# Fitting an Antibody to a Streptomyces Restriction Endonuclease

An alanine flanked by two glycines marked the turn between two strands of the target, a restriction endonuclease from Streptomyces. The binder, an antibody Fv, surrounded this turn with both chains. All structures and binding effects described here were predicted by a model, and none was measured.

Target sequence: MESVATPLAWSRLDADGFERLLFDLLRSFPEHHNVQWLSHTRAADRGRDLSMDRLIPLGAGRTRTERVIVQAKHWRAKSVGLPDIAATVAATKVWEPPVVRTLIVATSGRFSADAIAWVERHNETGVAPFVELWPESHLETLLARRPDLVASHGLR

Starting design: VH: QVQLPESGPRLVKPSETLSLTCSVSGEPVNNRNLGWTWIRQHPGKGLEWIGNIFSSGYTNYSPSLKTRLTISIDTSKNQFYLRLNSATAADTAVYYCARSLLLTYDEDDDDDDEMVWGQGTTVTVSS VL: DIVMTQSPLSLPVTPGEPASISCRSSQSLLLSYGDLSLDWYLQKPGQSPQLLIYLASNRASGVPDRFSGSGSGTYFTLKISRVEAEDVGVYYCMQDLFQLPTFGQGTKVEIK

The predicted pose of the binder on its target:
Amino acid sequence: MESVATPLAWSRLDADGFERLLFDLLRSFPEHHNVQWLSHTRAADRGRDLSMDRLIPLGAGRTRTERVIVQAKHWRAKSVGLPDIAATVAATKVWEPPVVRTLIVATSGRFSADAIAWVERHNETGVAPFVELWPESHLETLLARRPDLVASHGLR
Amino acid sequence: QVQLPESGPRLVKPSETLSLTCSVSGEPVNNRNLGWTWIRQHPGKGLEWIGNIFSSGYTNYSPSLKTRLTISIDTSKNQFYLRLNSATAADTAVYYCARSLLLTYDEDDDDDDEMVWGQGTTVTVSS
Amino acid sequence: DIVMTQSPLSLPVTPGEPASISCRSSQSLLLSYGDLSLDWYLQKPGQSPQLLIYLASNRASGVPDRFSGSGSGTYFTLKISRVEAEDVGVYYCMQDLFQLPTFGQGTKVEIK
């Protein structure tokens, strides 16, 4: 039932619509608290489209709250490349506390091979932020369980 | 030193609301570094997590119970509660309350505190 | 829901011998930082559950070093190097990856 082969109609969204979809999706996860859609004009100056707290299990009935920043790239024709990722990571260094523990870069398209390889090497260093890359395929996997969001955002 | 006695009716009729209280001692129920949890254990079956609430009021509920379930905190009585509407025989279980730990991003994680469990209370749903 | 499947469900043991319990998850329990969100509990007769192992391989405070845990992605093992009579009870694995914990069915360990 949940396996839908039909591609989502990403072209029906503009950049603001893509951010709105991410906002609704992210705040629906039990481990995401305090999800905020930051000012687009202000966030563009600072590279922060959305912010949230993520609850990370530490085992033994212990949970840590960690700061997560989400950058949205609604790029259908252009891959998100290494310069784009590196610039976003650098921007996390100038933001106000709390320290960004995880940076999510989400796109309705793809990441270049060089961006993926760079992120893997960066994450191996253990230097904050940890970078999660969310390509179209990842978003489609998440949305396969969310026909309500697919419908309400006109993605079919 | 934290104690979590569960209390409430031991017999609940089908279709009625199952209501339990966890009375917290040794810690304030509104402590921002703590979370409050309900878990049950069915006869002849294993453990089932029910849901939790943080002092902020955020809740997480088991998807199978979500439509019938409410967990809440009363800071004046230092208690937290379980309400499960429309009880059936399948809700017969031993119910445990528990305390968990919530660290913020600035806090040291070398604290030795583990989840603390109550002793459990048996609830039977039967005519 | 992430389904946790334990094997075996019943494990008769002889004191002094090793024992092993497995737990399989319906999806990976790997966290972004490399930890595995899998805990093991023991419920001794007449008691509340108590923690043995957290994050797949870390022993809880006061747990004897005859207990060890290991695993990857979706498959996890609890081992007891030499079973003692006090180790009888029901063992549960539990995942807490997305703040919606689920338990395995339990493995009843009892003396032959």
């Amino acid at each position: 039932m949940e396996s839908v082969a039909t591609p989502l109609a990403w072209s029906r969204l503009d950049a603001d619509g893509f951010e709105r979809l991410l906002f609704d999706l992210l705040r629906s996860f039990p481990e995401h608290h305090n999800v905020q859609w930051l000012s687009h004009t202000r966030a563009a100056d600072r590279g922060r489209d959305l912010s949230m707290d993520r609850l990370i299990p530490l085992g033994a009935g212990r949970t840590r709250t960690e700061r997560v920043i989400v950058q949205a790239k609604h790029w259908r024709a252009k891959s998100v490349g290494l310069p784009d990722i590196a610039a976003t990571v650098a921007a996390t260094k100038v933001w106000e506390p709390p320290v960004v523990r995880t940076l999510i870069v989400a796109t309705s398209g793809r990441f270049s091979a060089d961006a993926i390889a760079w992120v893997e090497r960066h994450n191996e260093t253990g230097v904050a932020p940890f970078v999660e890359l969310w390509p179209e395929s990842h978003l489609e996997t998440l949305l396969a369980r969310r026909p309500d969001l697919v419908a309400s955002h006109g993605l079919r | 030193q934290v104690q979590l006695p569960e209390s409430g009716p031991r017999l609940v009729k089908p279709s009625e609301t199952l209501s339990l209280t966890c009375s917290v001692s040794g810690e304030p129920v509104n402590n921002r570094n703590l979370g409050w949890t309900w878990i049950r254990q069915h006869p002849g079956k294993g453990l089932e997590w029910i849901g939790n609430i943080f002092s902020s009021g955020y809740t997480n509920y088991s998807p199978s119970l979500k439509t019938r379930l409410t967990i809440s905190i009363d800071t004046s009585k230092n208690q937290f509660y379980l309400r499960l509407n429309s009880a059936t025989a399948a809700d017969t279980a031993v119910y445990y309350c528990a305390r968990s730990l919530l660290l913020t991003y600035d806090e040291d994680d070398d604290d030795d505190d583990e989840m603390v469990w109550g002793q459990g209370t048996t609830v039977t749903v039967s005519s | 829901d992430i389904v946790m499947t334990q094997s075996p469900l019943s494990l008769p043991v002889t004191p002094g011998e090793p024992a092993s319990i497995s737990c399989r998850s319906s999806q990976s329990l790997l966290l972004s930082y490399g930890d595995l969100s899998l805990d093991w509990y023991l419920q001794k007769p007449g008691q509340s559950p108590q923690l043995l192992i957290y994050l797949a391989s870390n022993r809880a405070s006061g747990v004897p070093d005859r207990f060890s845990g290991s695993g990857s992605g979706t498959y996890f093992t609890l081992k007891i190097s030499r079973v003692e009579a006090e180790d009888v009870g029901v063992y549960y694995c539990m995942q807490d990856l997305f703040q919606l914990p689920t338990f395995g069915q339990g493995t009843k360990v009892e003396i032959k």

Numbering is sequential along each chain. Binder residues are marked VH or VL, and all others belong to the target.

Initially, CDR-H3 paired its backbone with Ala60, Gly61, Thr63 and Thr65. VL cradled Pro57 through Ala60, while CDR-H2 and CDR-L3 met the loop around Pro30. This design was the first lead.

## Step 1. VH Phe54, VH Tyr105 and VL Tyr54

For the variant with leucine in place of VH Phe54, threonine in place of VH Tyr105 and serine in place of VL Tyr54, predicted binding was far worse. The three rings had covered, respectively, His33 and Leu55; Thr65, Glu66 and Pro98; and Gly59 and Ala60. Smaller side chains probably sacrificed packing, but no reliable pose emerged. The starting design stayed.

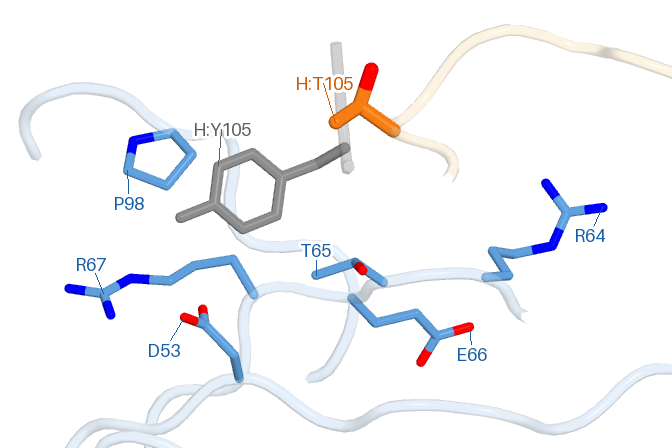
Threonine (orange) in place of VH Tyr105 (gray), with target residues including Thr65, Glu66 and Pro98 in blue. These views use one predicted model apiece and draw its polar contacts as dashes; the text follows the consensus of the predictions, so the two can differ.

## Step 2. VH Leu101 and VH Glu114

Relative to the current lead, isoleucine in place of VH Leu101 and valine in place of VH Glu114 made the modelled interaction stronger. Within CDR-H3, isoleucine preserved the backbone bonds to Gly61 and Thr63 and the packing against Arg62. Valine rested on Ala60, which glutamate had only grazed, plausibly giving its methyl group a better nonpolar partner. VH Tyr105 also reached Asp53. Both mutations were kept.

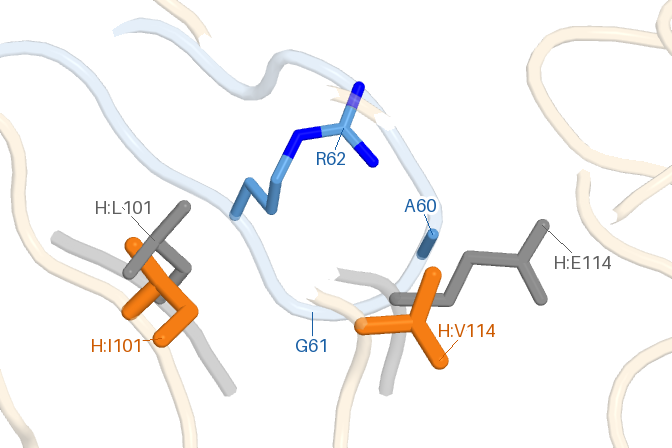
Isoleucine and valine in place of VH Leu101 and VH Glu114, beside Ala60, Gly61 and Arg62.

## Step 3. VH Glu107, VL Leu31 and VL Phe98

Introducing leucine in place of VH Glu107, glycine in place of VL Leu31 and tyrosine in place of VL Phe98 gave much looser predicted binding. The new leucine's backbone bonded to Arg64, and tyrosine kept the contact with Glu31. Glycine, however, removed CDR-L1 packing against Pro57, a likely cost. The current lead stood.

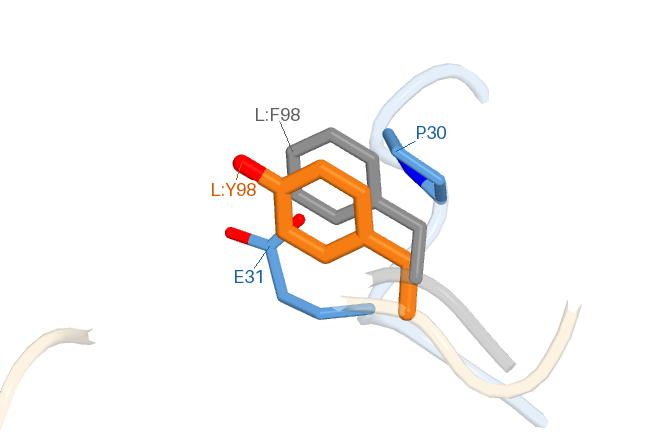
Tyrosine in place of VL Phe98 near Pro30 and Glu31, with the old binder overlaid on the new pose.

## Step 4. VH Phe54 and VL Leu97

Put simply, leucine in place of VH Phe54 and phenylalanine in place of VL Leu97 made the modelled binder stick far less tightly. The CDR-H2 leucine lost the ring's hold on His33 and Leu55, while the CDR-L3 phenylalanine found no lasting partner. VL Gln99 also left Pro30 and Glu31. Either mutation could have been responsible, and neither was kept.

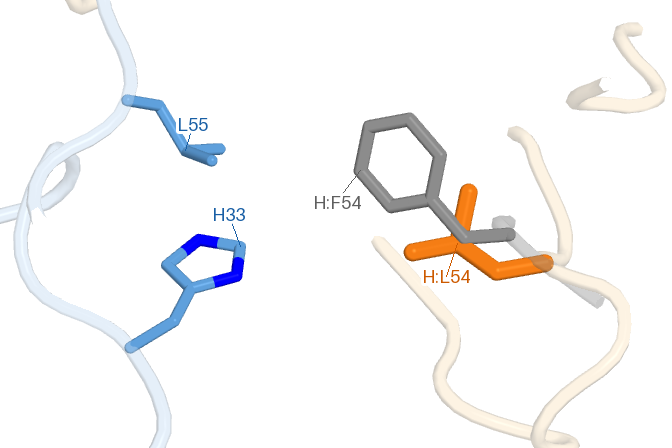
Leucine in place of VH Phe54, with His33 and Leu55.

## Step 5. VH Asp113 and VL Leu31

For glutamate in place of VH Asp113 and histidine in place of VL Leu31, the model reported essentially unaltered binding. Either acid merely brushed Arg62. Histidine, unlike glycine, maintained the packing against Pro57, and it added Ile56. New hydrogen bonds elsewhere brought no evident benefit, and the current lead remained.

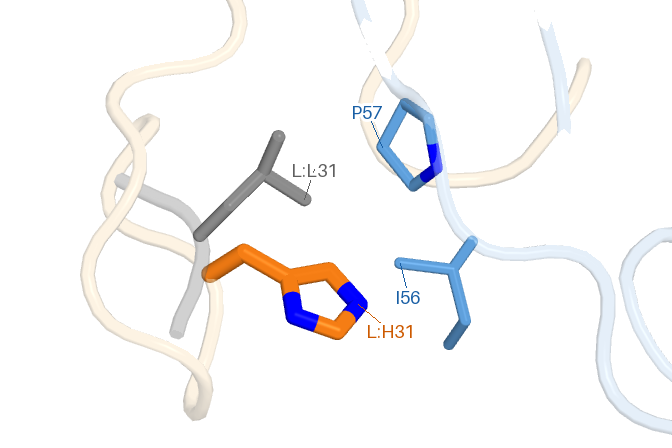
Histidine in place of VL Leu31, beside Ile56 and Pro57.

## Step 6. VL Ser37 and VL Leu97

With phenylalanine in place of VL Ser37 and tryptophan in place of VL Leu97, computed binding moved sharply downward. Both original residues had lightly touched Pro57. Large rings may have crowded CDR-L1 and CDR-L3, although no dependable structure was available to check. Both were discarded.

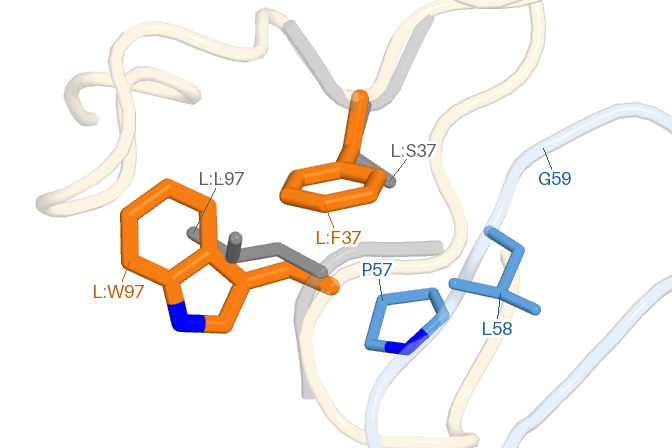
Phenylalanine and tryptophan in place of VL Ser37 and VL Leu97, with Pro57, Leu58 and Gly59.

## Step 7. VH Met115, VL Asp96 and VL Leu100

The variant with glycine in place of VH Met115, leucine in place of VL Asp96 and tryptophan in place of VL Leu100 was predicted to bind far worse. Methionine had paired its backbone with Ala60 and covered Gly61, aspartate had skimmed Pro57, and leucine had met Pro30. Added flexibility or bulk may have disturbed this fit, but the pose was uncertain. Nothing was carried forward.

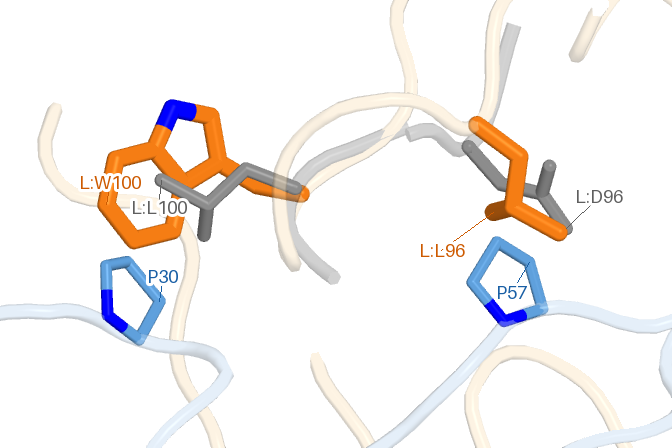
Leucine and tryptophan in place of VL Asp96 and VL Leu100, overlaid on the earlier pose with Pro30 and Pro57.

## Step 8. VH Tyr58, VH Glu107 and VL Ser32

Arginine in place of each of VH Tyr58, VH Glu107 and VL Ser32 made the predicted interaction stronger. Where tyrosine had lain against His33 and Asn34, VH Arg58 retained His33 and hydrogen-bonded to the backbone of Phe29, Pro30 and His32. Its guanidinium group offered several donors suited to backbone carbonyls.

Unlike the unengaged serine, VL Arg32 formed a salt bridge with Glu66, bonded to Thr102 and leaned on Phe130, despite the like charge of nearby Arg54. VH Arg107 made no steady contact, and other CDR-H3 contacts shifted. All three entered the current lead, their separate contributions unresolved.

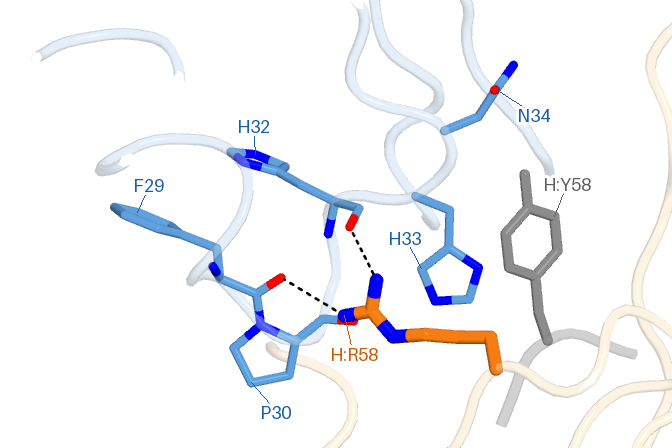
Arginine in place of VH Tyr58, with Phe29, Pro30, His32, His33 and Asn34.

## Step 9. VH Asn33 and VL Phe98

Introducing histidine in place of VH Asn33 and tyrosine in place of VL Phe98 left modelled binding about steady. The CDR-H1 position engaged nothing in either form, and both CDR-L3 rings rested against Glu31, suggesting that the hydroxyl added little. Neither mutation was adopted.

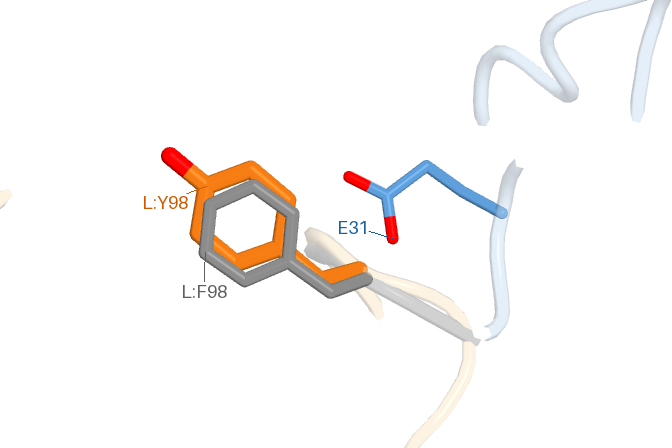
Tyrosine in place of VL Phe98, beside Glu31.

## Step 10. VH Arg58, VH Asp109 and VL Arg32

With threonine in place of VH Arg58, serine in place of VH Asp109 and tyrosine in place of VL Arg32, the binder was expected to stick much as before. Threonine kept His33 but lost the backbone bonds, and serine traded a salt bridge with Arg62 for a hydrogen bond. Tyrosine bonded to Glu66 and packed against Ile56 and Phe130, perhaps compensating. The current lead was retained.

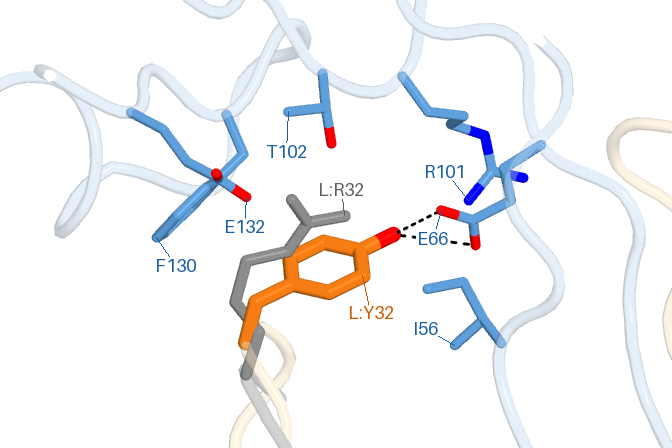
Tyrosine in place of VL Arg32, with neighbours including Ile56, Glu66 and Phe130.

## Step 11. VH Asp111 and VL Tyr33

For proline in place of VH Asp111 and leucine in place of VL Tyr33, the model returned roughly unchanged binding. Proline, like aspartate, only grazed Arg62. Tyrosine by now barely reached Arg64 and Glu66, so leucine's lack of contact apparently cost little. Neither was kept.

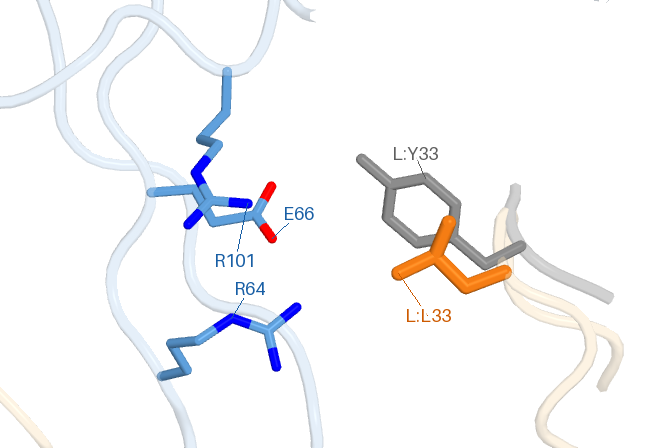
Leucine in place of VL Tyr33, with Arg64, Glu66 and Arg101.

## Step 12. VL Tyr33, VL Leu97 and VL Phe98

With leucine in place of VL Tyr33, serine in place of VL Leu97 and tyrosine in place of VL Phe98, predicted binding fell steeply. Serine still brushed Pro57 and contacts appeared elsewhere, but VH Asn60 and VL Gln99 let go of Pro30. Because the other two mutations had been tolerated earlier, suspicion fell on serine or the combination: VL Leu97 may have supported the shape of CDR-L3. The variant was dropped.

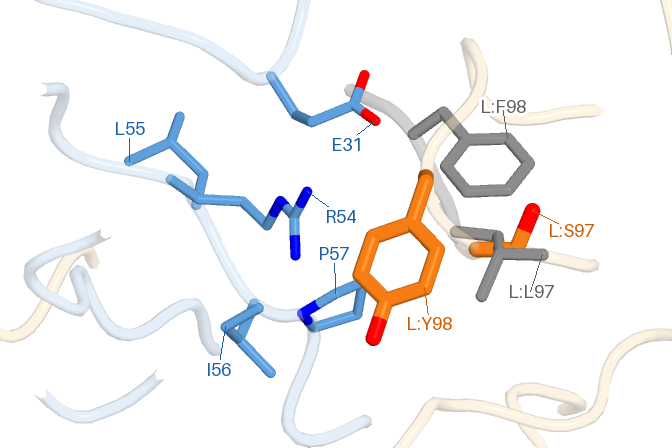
Serine and tyrosine in place of VL Leu97 and VL Phe98, with Glu31 and Arg54 through Pro57.

## Step 13. VH Leu103, VL Asp39 and VL Tyr54

For glycine in place of VH Leu103, lysine in place of VL Asp39 and phenylalanine in place of VL Tyr54, computed binding was far worse. Leucine had covered Leu58 and paired with Thr63 and Thr65. Aspartate had bonded to the Ala60 backbone, with tyrosine lining the same turn. A more flexible strand or the reversed charge could explain the loss, but no trustworthy pose resulted. The current lead stood.

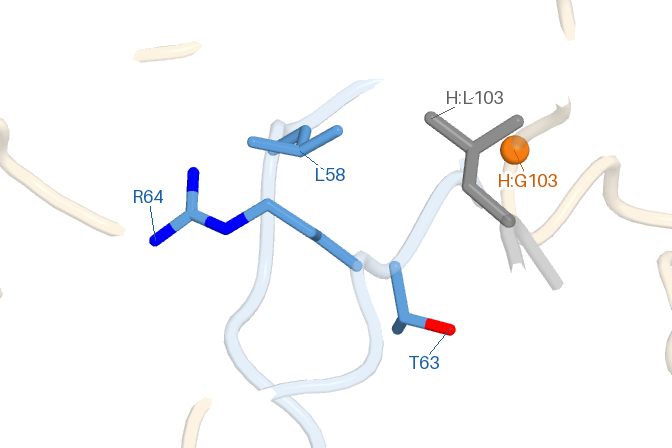
Glycine in place of VH Leu103, overlaid on the earlier pose with Leu58, Thr63 and Arg64.

## Step 14. VH Phe54, VH Asp110 and VL Asp39

Lysine in place of VH Phe54, glutamate in place of VH Asp110 and leucine in place of VL Asp39 made the predicted interaction much weaker. VH Asp110 had scarcely touched Arg62. Likelier causes were the loss of the ring against His33 and a leucine side chain unable to accept a hydrogen bond from Ala60. The variant could not be placed reliably and was discarded.

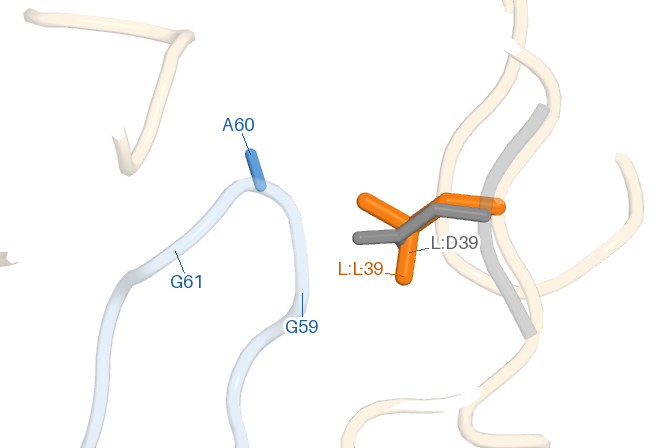
Leucine in place of VL Asp39, overlaid on the earlier pose with Gly59, Ala60 and Gly61.

## The final design

The best design came from step 8 and carried VH Arg58, VH Ile101, VH Arg107, VH Val114 and VL Arg32.

Final sequence: VH: QVQLPESGPRLVKPSETLSLTCSVSGEPVNNRNLGWTWIRQHPGKGLEWIGNIFSSGRTNYSPSLKTRLTISIDTSKNQFYLRLNSATAADTAVYYCARSILLTYDRDDDDDDVMVWGQGTTVTVSS VL: DIVMTQSPLSLPVTPGEPASISCRSSQSLLLRYGDLSLDWYLQKPGQSPQLLIYLASNRASGVPDRFSGSGSGTYFTLKISRVEAEDVGVYYCMQDLFQLPTFGQGTKVEIK

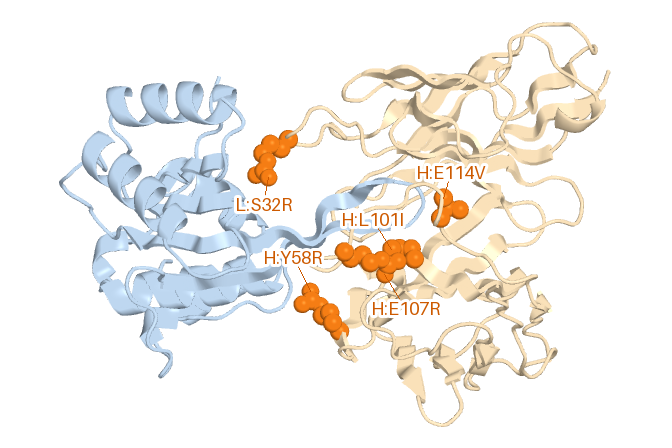
The final complex, with the target pale blue, the binder pale orange and side chains differing from the start as orange spheres.

The predictions favored a CDR-H3 that paired with the target's backbone through VH Ile101, VH Leu103 and VH Met115, with a nonpolar VH Val114 against Ala60 and a hydrogen-bond acceptor at VL Asp39. They favored keeping the rings of VH Phe54, VH Tyr105 and VL Tyr54, and a side chain able to cover Pro57, leucine or histidine, at VL position 31. Arginines at VH position 58 and VL position 32 suited the Pro30 loop and Glu66, although a variant with threonine and tyrosine there did about as well.

The changes to avoid, each inferred from combined mutations, were glycine at packing positions, loss of those rings, added bulk at VL Ser37 or VL Leu100, and replacement of VL Asp39 or VL Leu97.